Sequence edits to a nanobody directed against copper resistance protein CopC

The target is copper resistance protein CopC from a Chthoniobacterales bacterium.

Target sequence: MSHLSALAAALTLLALQTSALAHSTLDRSEPKDGAILKELPNEIRIWFTEPIKVGLSTVEARNEAGHQIDRQDLRADKKEPVLVSLSLLPNLGVGTYRVSWTAVAQDMHVSKGSYSFRITP

Starting nanobody, numbered sequentially along the chain: QVQLVETGGGLVQPGGSLRLSCTASGFISSNAVFTWYRQAPGKQRELVAVIHSSNGKTNYTDSVRGRFTISRDNTKNMVYLQMNSLKPEDTAVYYCNVDADDSWGQGTQVTVSS

Backbone model:
Amino acid sequence: MSHLSALAAALTLLALQTSALAHSTLDRSEPKDGAILKELPNEIRIWFTEPIKVGLSTVEARNEAGHQIDRQDLRADKKEPVLVSLSLLPNLGVGTYRVSWTAVAQDMHVSKGSYSFRITP
Amino acid sequence: QVQLVETGGGLVQPGGSLRLSCTASGFISSNAVFTWYRQAPGKQRELVAVIHSSNGKTNYTDSVRGRFTISRDNTKNMVYLQMNSLKPEDTAVYYCNVDADDSWGQGTQVTVSS
């Protein structure tokens, strides 16, 4: 097998991995899962593995006491179809925050997930 | 943990109608996403309909669009599926779900047979 054949196999495996995790799965987020922040974020951003139907989907951010601390304004990015944003309330305190989502993909697949980040002094 | 109970299934002739009910108990967010699925013998479970609790938006798989209606009773934590113009291919066990939870109810059997 040539070097090109080995590279093609590796790329195929990466493509299969992303496809196998595909529908409405979280690709990445800002803040990322497990992030430890000193700066207060004003929004969260989530890139899904495929576009979601924002009007049928839910993304919520909550503090340790369970209070919702987002502005309930989930929106898709105009330029990046897989990117959604959710504004946060100002003056977030020190502590752990959990983001939870239920996503309805364009093909009607429904999935859920959650992640957390922490704000430190 | 959410607990789900599906009712309203039965045997019906083609062209008939049934109304399925889903009673959900436990904590349910005001933004919950409710779904109906169905599973025919030997087939994978497929999504049928979805409703978003807070904005009331709905969607349907193509094979039921125009024949099935998902709805929610905000006062009773109940979700319904009105099924009209039933066809033999609608025969399946129907399940509801909330927020893609891993827990499933028993489902309710719908059989469309002449």
């Amino acid at each position: 097998m040539s070097h090109l054949s080995a590279l093609a196999a590796a790329l195929t495996l990466l493509a299969l991995q992303t496809s196998a995790l595909a529908h409405s799965t979280l690709d990445r987020s800002e803040p990322k899962d497990g992030a430890i922040l000193k700066e207060l974020p004003n929004e969260i951003r989530i890139w899904f593995t495929e576009p979601i139907k924002v009007g049928l989907s839910t993304v919520e951010a909550r503090n340790e006491a369970g209070h919702q601390i987002d502005r309930q304004d989930l929106r898709a990015d105009k330029k990046e179809p897989v990117l959604v944003s959710l504004s946060l309330l100002p003056n977030l305190g020190v502590g752990t925050y959990r983001v939870s989502w239920t996503a309805v993909a364009q093909d009607m697949h429904v999935s859920k997930g959650s992640y957390s980040f922490r704000i430190t002094p | 943990q959410v607990q789900l109970v599906e009712t309203g299934g039965g045997l019906v002739q083609p062209g008939g109608s049934l109304r399925l009910s889903c009673t959900a108990s436990g904590f349910i967010s005001s933004n919950a996403v409710f779904t109906w699925y169905r599973q025919a013998p030997g087939k994978q479970r497929e999504l049928v309909a979805v409703i978003h609790s807070s904005n009331g938006k709905t969607n349907y798989t193509d094979s039921v669009r125009g024949r099935f209606t998902i709805s929610r009773d905000n006062t009773k934590n109940m979700v319904y599926l009105q099924m009209n113009s039933l066809k033999p291919e609608d025969t399946a066990v129907y399940y509801c779900n909330v927020d893609a939870d891993d827990s499933w109810g028993q489902g309710t059997q719908v059989t469309v047979s002449s």

All structures and outcomes described here are computed predictions, and none has been tested by experiment.

The first candidate changes Asp99 to Pro in CDR3 of the binder, and its predicted affinity goes down. Asp99 forms a hydrogen bond with the target's Thr102, whereas proline can only rest against Thr102 and Val110. The binder's Asn31 and His52 also lose their hydrogen bonds to the target's Thr58, which suggests that the rigid ring disturbs the fit beyond its own site. The starting design remains the baseline.

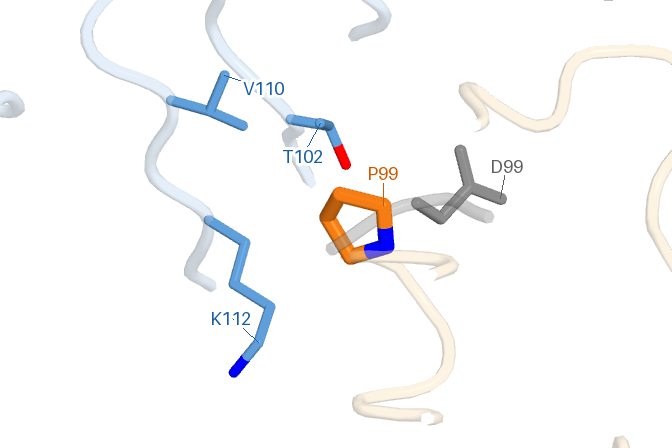
Asp99 to Pro near target Thr102, Val110 and Lys112, with the old side chain in gray, the new one in orange and the target's residues in blue. Each close-up shows one of several predicted models, with close polar atoms joined by dashes; the text counts only contacts that most of the models share.

For Val50 to Asp, in CDR2, the predicted effect on binding is strongly unfavorable. Val50 lies against the target's Leu56 and Met108, while the variant has no reliable placement on the target at all. The likely cause is the cost of burying a charged carboxylate among nonpolar side chains that cannot replace the water it gives up. Valine is retained.

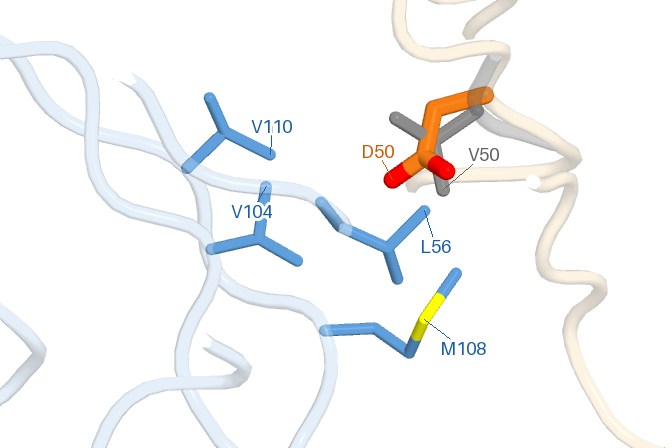
Val50 to Asp, overlaid on the baseline pose, with target Leu56, Val104, Met108 and Val110.

When Asp99 to Asn is introduced into the baseline, predicted binding improves. The contacts do not explain this, since the hydrogen bond to the target's Thr102 gives way to only glancing contact with Thr102 and Lys112. One possibility is that a neutral amide of the same size is easier to shield from water than a carboxylate. This candidate becomes the baseline.

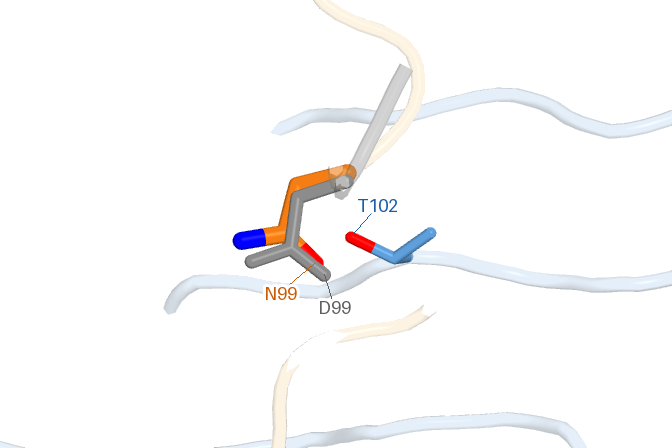
Asp99 to Asn beside target Thr102.

As a result of Asn99 to Arg and Ala100 to Glu, made together in CDR3, much of the predicted affinity is lost. In the baseline, Asn99 skims the target's Thr102 and Lys112, and Ala100 sits against Val110, Ser111 and Lys112. The variant yields no dependable complex. Long, charged side chains may not fit so close to the target's strands, but the effects of the two edits cannot be separated. Neither is kept.

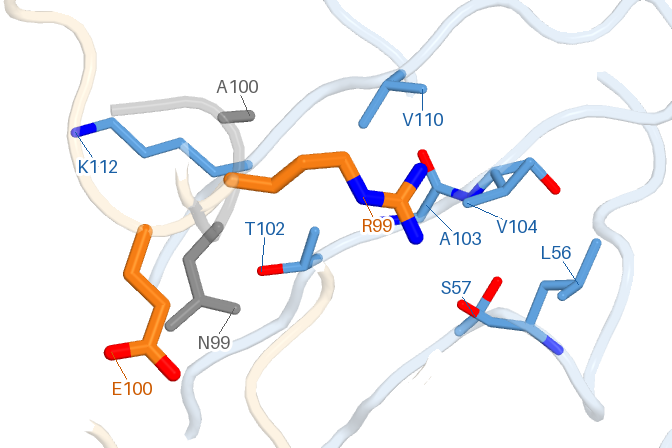
Asn99 to Arg and Ala100 to Glu, overlaid on the baseline pose, with target Leu56, Ser57, Thr102, Ala103, Val104, Val110 and Lys112.

The binder bearing Asn55 to Ser, in CDR2, is predicted to perform much like the baseline. Both side chains form a hydrogen bond with the backbone of the target's Gly55, so the hydroxyl appears to be an adequate substitute for the amide. The baseline keeps its asparagine.

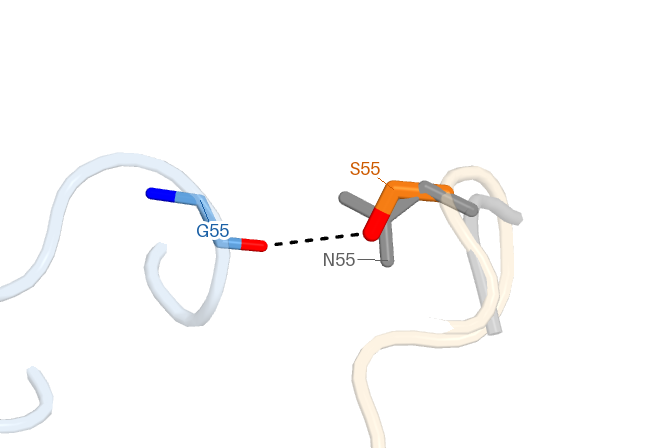
Asn55 to Ser beside target Gly55.

The candidate combining Val50 to Ile and Asn55 to Tyr is predicted to bind about as well as the baseline. Val50, which in this baseline touches the target's Leu56, becomes an isoleucine lying against Val104 and Met108. Tyr55 rests on the target's Gly55 in place of the hydrogen bond, and the binder's Lys57 gains contact with Leu56. The extra nonpolar contact may offset the lost bond, or each edit may simply matter little. Neither is carried forward.

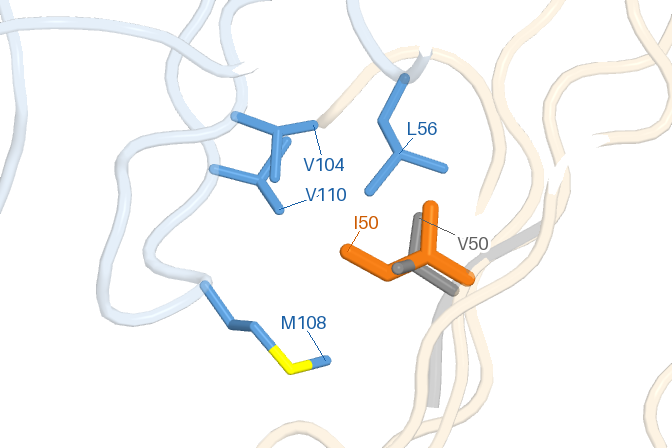
Val50 to Ile among target Leu56, Val104, Met108 and Val110.

Predicted affinity for the Asp102 to Asn variant, edited in CDR3, stays about the same. The binder's Asp102 forms a salt bridge with the target's Lys112, which the neutral asparagine only grazes. The charge pair therefore seems to contribute little on balance, as is common where water competes for both partners. The baseline is unchanged.

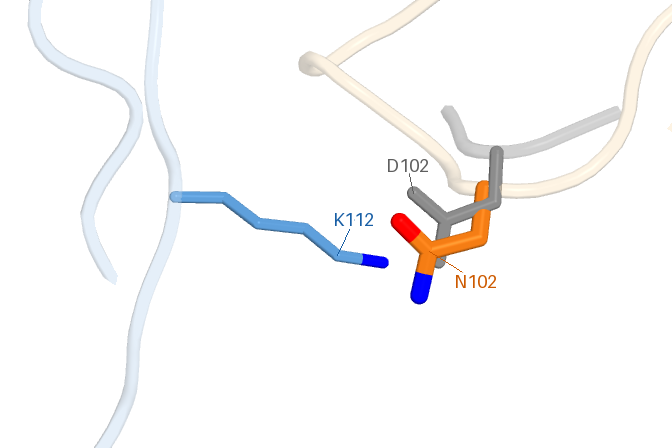
Asp102 to Asn beside target Lys112.

For His52 to Ser, in CDR2, the computed verdict on binding is unfavorable. His52 lies against the target's Leu56 and forms hydrogen bonds with the backbone of Ser57 and with Thr58. Serine preserves only the Leu56 contact, probably because it is too short to reach those polar partners. The edit is discarded.

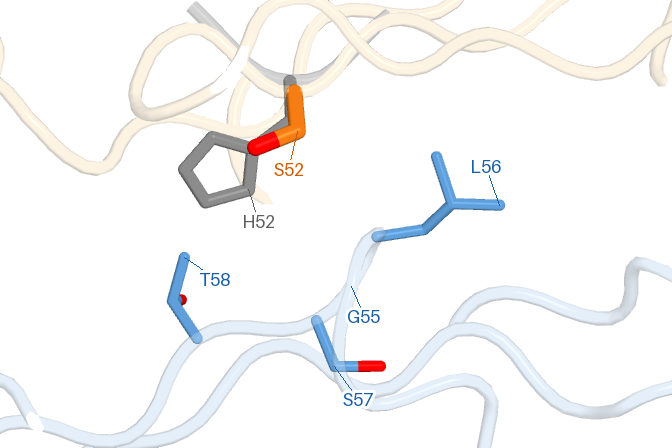
His52 to Ser with target Gly55, Leu56, Ser57 and Thr58.

When Thr35 to Asn in CDR1 and Asn55 to Tyr in CDR2 enter the baseline together, predicted binding declines sharply. Thr35 lightly touches the target's Val110 and Asn55 bonds to the backbone of Gly55, but the variant has no well-defined binding position. Because Tyr55 is tolerated alongside Ile50, suspicion falls on Asn35, whose amide may sit poorly near a valine. That edit is not tested alone, however, and both are dropped.

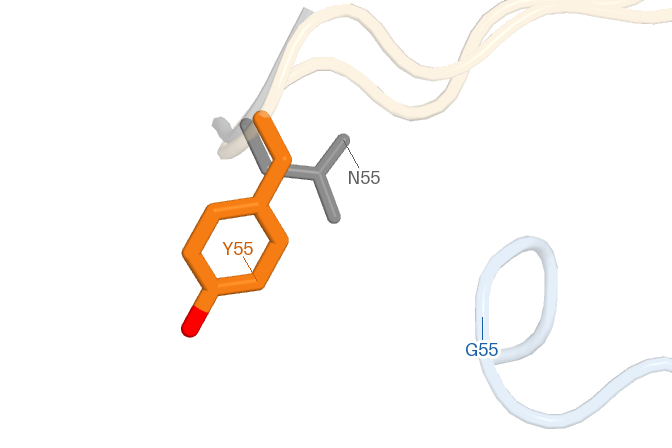
Asn55 to Tyr beside target Gly55.

With Asp101 to Asn, in CDR3, predicted affinity is neither appreciably gained nor lost. Asp101 forms a salt bridge with the target's Lys112 in the starting design, but in the present baseline it makes only marginal contact, as does the asparagine. Its charge appears dispensable here, and the baseline stays as it is.

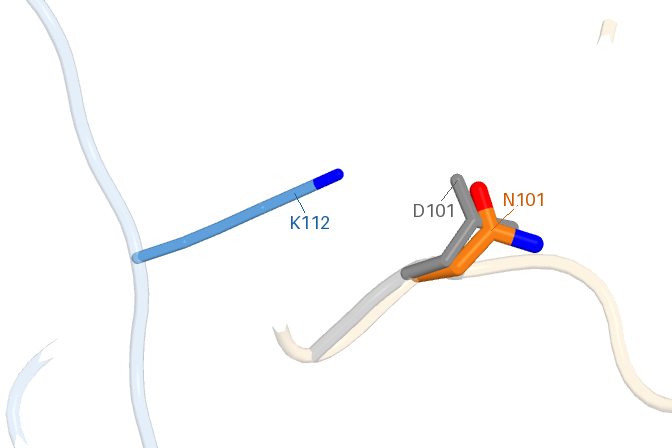
Asp101 to Asn beside target Lys112.

The binder bearing Asn99 to Tyr is predicted to underperform the baseline by a wide margin. Like asparagine, tyrosine only brushes the target's Thr102 and Lys112, so the local contacts say little. Farther away, the binder's Val33 gains contact with the target's Ser57, while Asn31 loses its hydrogen bond to Glu60. The bulky ring may be accommodated by shifting the binder at the expense of CDR1. Asn99 is retained.

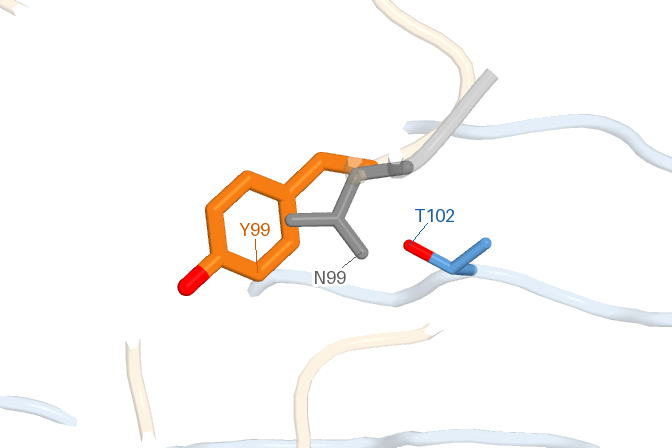
Asn99 to Tyr beside target Thr102.

Next to the baseline, the Ala32 to Ser variant, edited in CDR1, is predicted to bind the target better. Ala32 has no persistent contact with the target, whereas serine just reaches Thr58, and the neighboring binder residue Val33 now rests on the target's Ser57. So light a touch hardly accounts for the gain, and the small hydroxyl may act mainly by settling the loop. This candidate becomes the baseline.

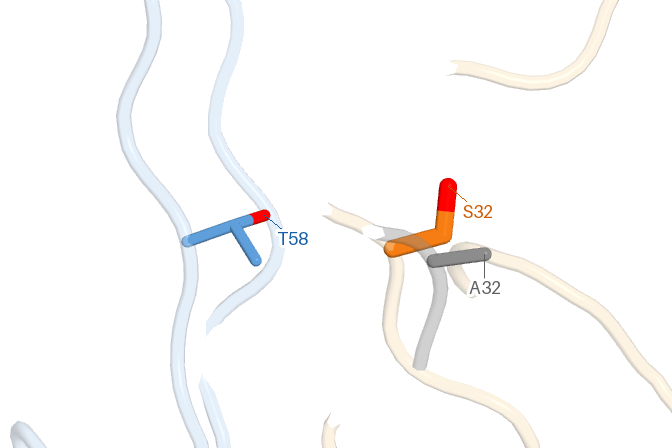
Ala32 to Ser beside target Thr58.

Predicted affinity for the Asn31 to Ser variant, also edited in CDR1, goes down. Asn31 lies against the target's Thr58 and forms a hydrogen bond with Glu60. Ser31 keeps the Glu60 bond and makes a backbone hydrogen bond to Thr58, but no longer packs against it. The larger asparagine probably covers this part of the strand better, and it stays in the baseline.

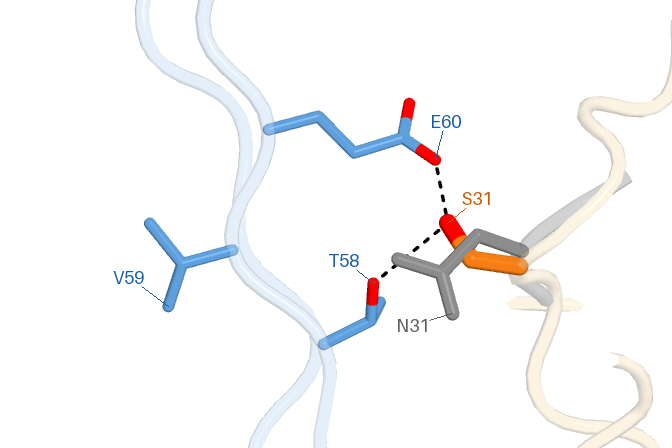
Asn31 to Ser with target Thr58, Val59 and Glu60.

For His52 to Asn combined with Asp101 to Asn, the predicted effect on binding is favorable. In this baseline, His52 lies against the target's Leu56, Ser57 and Thr58 and bonds to the backbone of Ser57. Asn52 keeps that bond and the Leu56 contact, and adds a hydrogen bond to the backbone of Gly55. Position 101 still only grazes the target's Lys112, while the binder's Asn99 gains a hydrogen bond to the target's Thr102.

Since Asp101 to Asn alone makes little difference on an earlier baseline, Asn52 is the likelier source of the gain. Its compact amide can both donate and accept hydrogen bonds, which suits exposed backbone. Both edits pass into the new baseline.

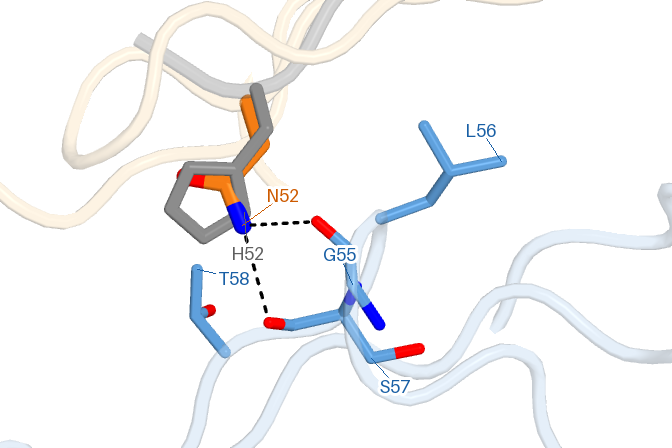
His52 to Asn with target Gly55, Leu56, Ser57 and Thr58.

When Ser32 to Asp is introduced, predicted binding declines. The light contact with the target's Thr58 disappears, as does the contact between the binder's Val33 and the target's Ser57. This undoes the changes that accompany serine and supports the idea that position 32 influences how CDR1 sits, with a carboxylate less suitable than a hydroxyl. Ser32 is kept.

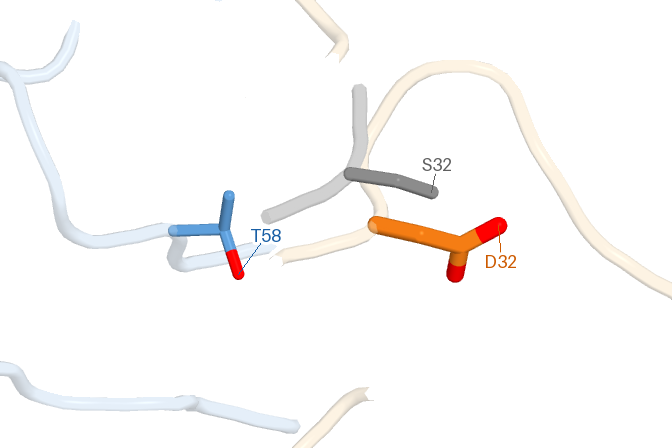
Ser32 to Asp beside target Thr58.

With Phe34 to Trp in CDR1 and Asn55 to Ser in CDR2, predicted affinity shows no clear gain or loss. Neither aromatic residue at position 34 engages the target consistently, and Ser55 preserves the bond to the backbone of the target's Gly55. The binder's Asn52 switches a backbone partner from Gly55 to Leu56, Asn59 loses contact with Leu56, and Asn99 loses its bond to the target's Thr102. These contacts appear able to rearrange at little net cost. Neither edit is adopted.

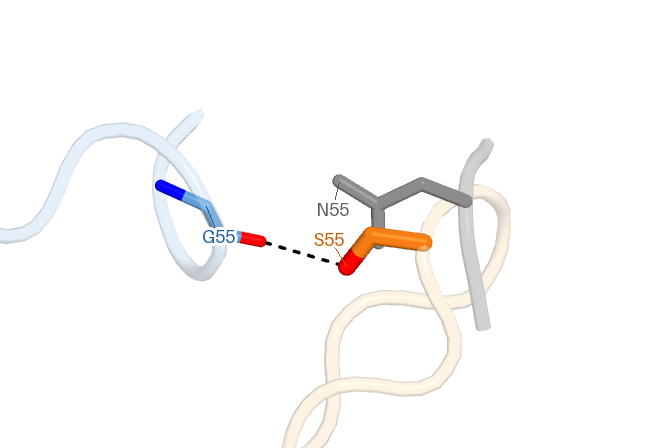
Asn55 to Ser next to target Gly55.

The binder bearing Lys57 to Ile, in CDR2, is predicted to perform on a par with the baseline. Lysine rests on the target's Gly55, and isoleucine touches both Gly55 and Leu56. The added nonpolar contact brings no evident benefit, suggesting that neither charge nor extra hydrophobicity matters much here. Lysine remains.

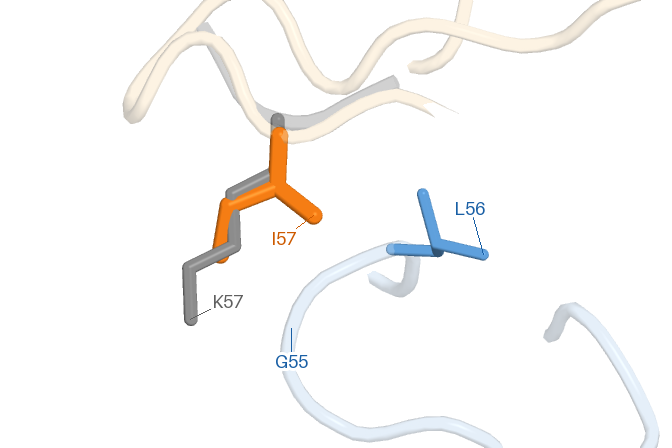
Lys57 to Ile with target Gly55 and Leu56.

Next to the baseline, the Asn52 to Phe variant is predicted to bind far worse. Asn52 bonds to the backbone of the target's Gly55 and Ser57 and touches Leu56, whereas the variant finds no convincing fit. A phenyl ring cannot make these hydrogen bonds and may also crowd the site. Because histidine is accommodated, the lack of polar atoms probably matters more than the ring itself. The edit is not kept.

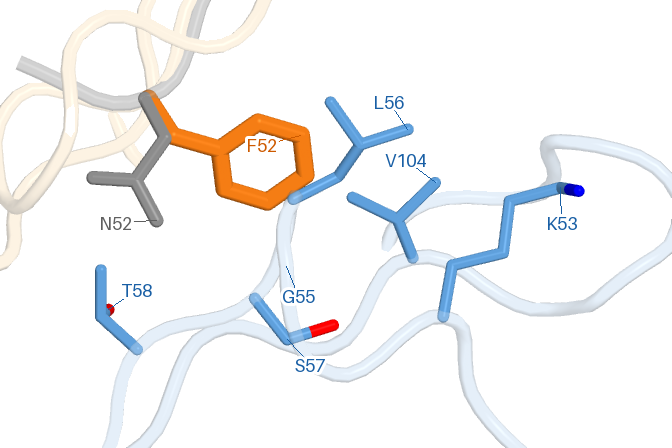
Asn52 to Phe, overlaid on the baseline pose, with target Lys53, Gly55, Leu56, Ser57, Thr58 and Val104.

The best design overall carries Ala32 to Ser, His52 to Asn, Asp99 to Asn and Asp101 to Asn. It is predicted to bind far better than the starting nanobody, and its interface is modelled with confidence.

Final sequence: QVQLVETGGGLVQPGGSLRLSCTASGFISSNSVFTWYRQAPGKQRELVAVINSSNGKTNYTDSVRGRFTISRDNTKNMVYLQMNSLKPEDTAVYYCNVNANDSWGQGTQVTVSS

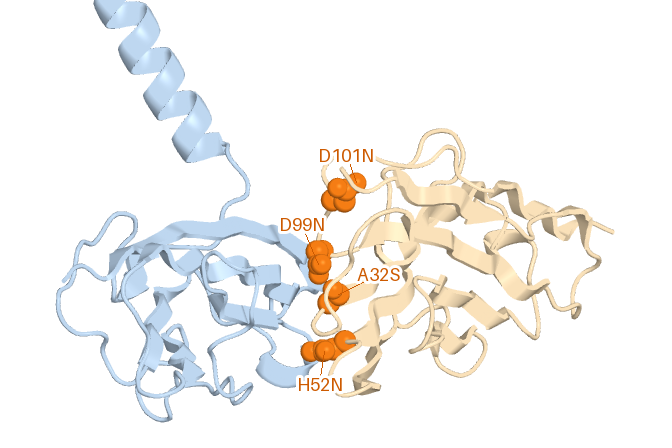
The whole final complex, with the target in pale blue, the binder in pale orange and the side chains that differ from the start as orange spheres.

Against CopC, the predictions favor compact, uncharged side chains at the sensitive positions. In CDR2, position 52 does best as asparagine, bonding to the backbone of the target's Gly55 and Ser57, while serine seems too short and phenylalanine fares much worse. Position 50 needs a nonpolar residue such as valine beside the target's Leu56, and aspartate should be avoided there. The binder's Leu47 and Asn59 cover the target's Met108.

In CDR1, the predictions favor Asn31 against the target's Thr58 and Glu60, and serine over alanine or aspartate at position 32. The binder's Ser29, which bonds to Glu60 and Arg62, and Val33, which lies on Ser57, Thr58 and Thr102, are not varied. Thr35 is safest left alone.

In CDR3, the preferred arrangement is Asn99 at the target's Thr102, with the small Ala100 against Val110, Ser111 and Lys112. Binder positions 55 and 57 tolerate the substitutions tried, and either aspartate at 101 or 102 can lose its charge individually with little predicted effect. The changes to avoid in this loop are proline or tyrosine at position 99 and the pairing of long, charged side chains at 99 and 100.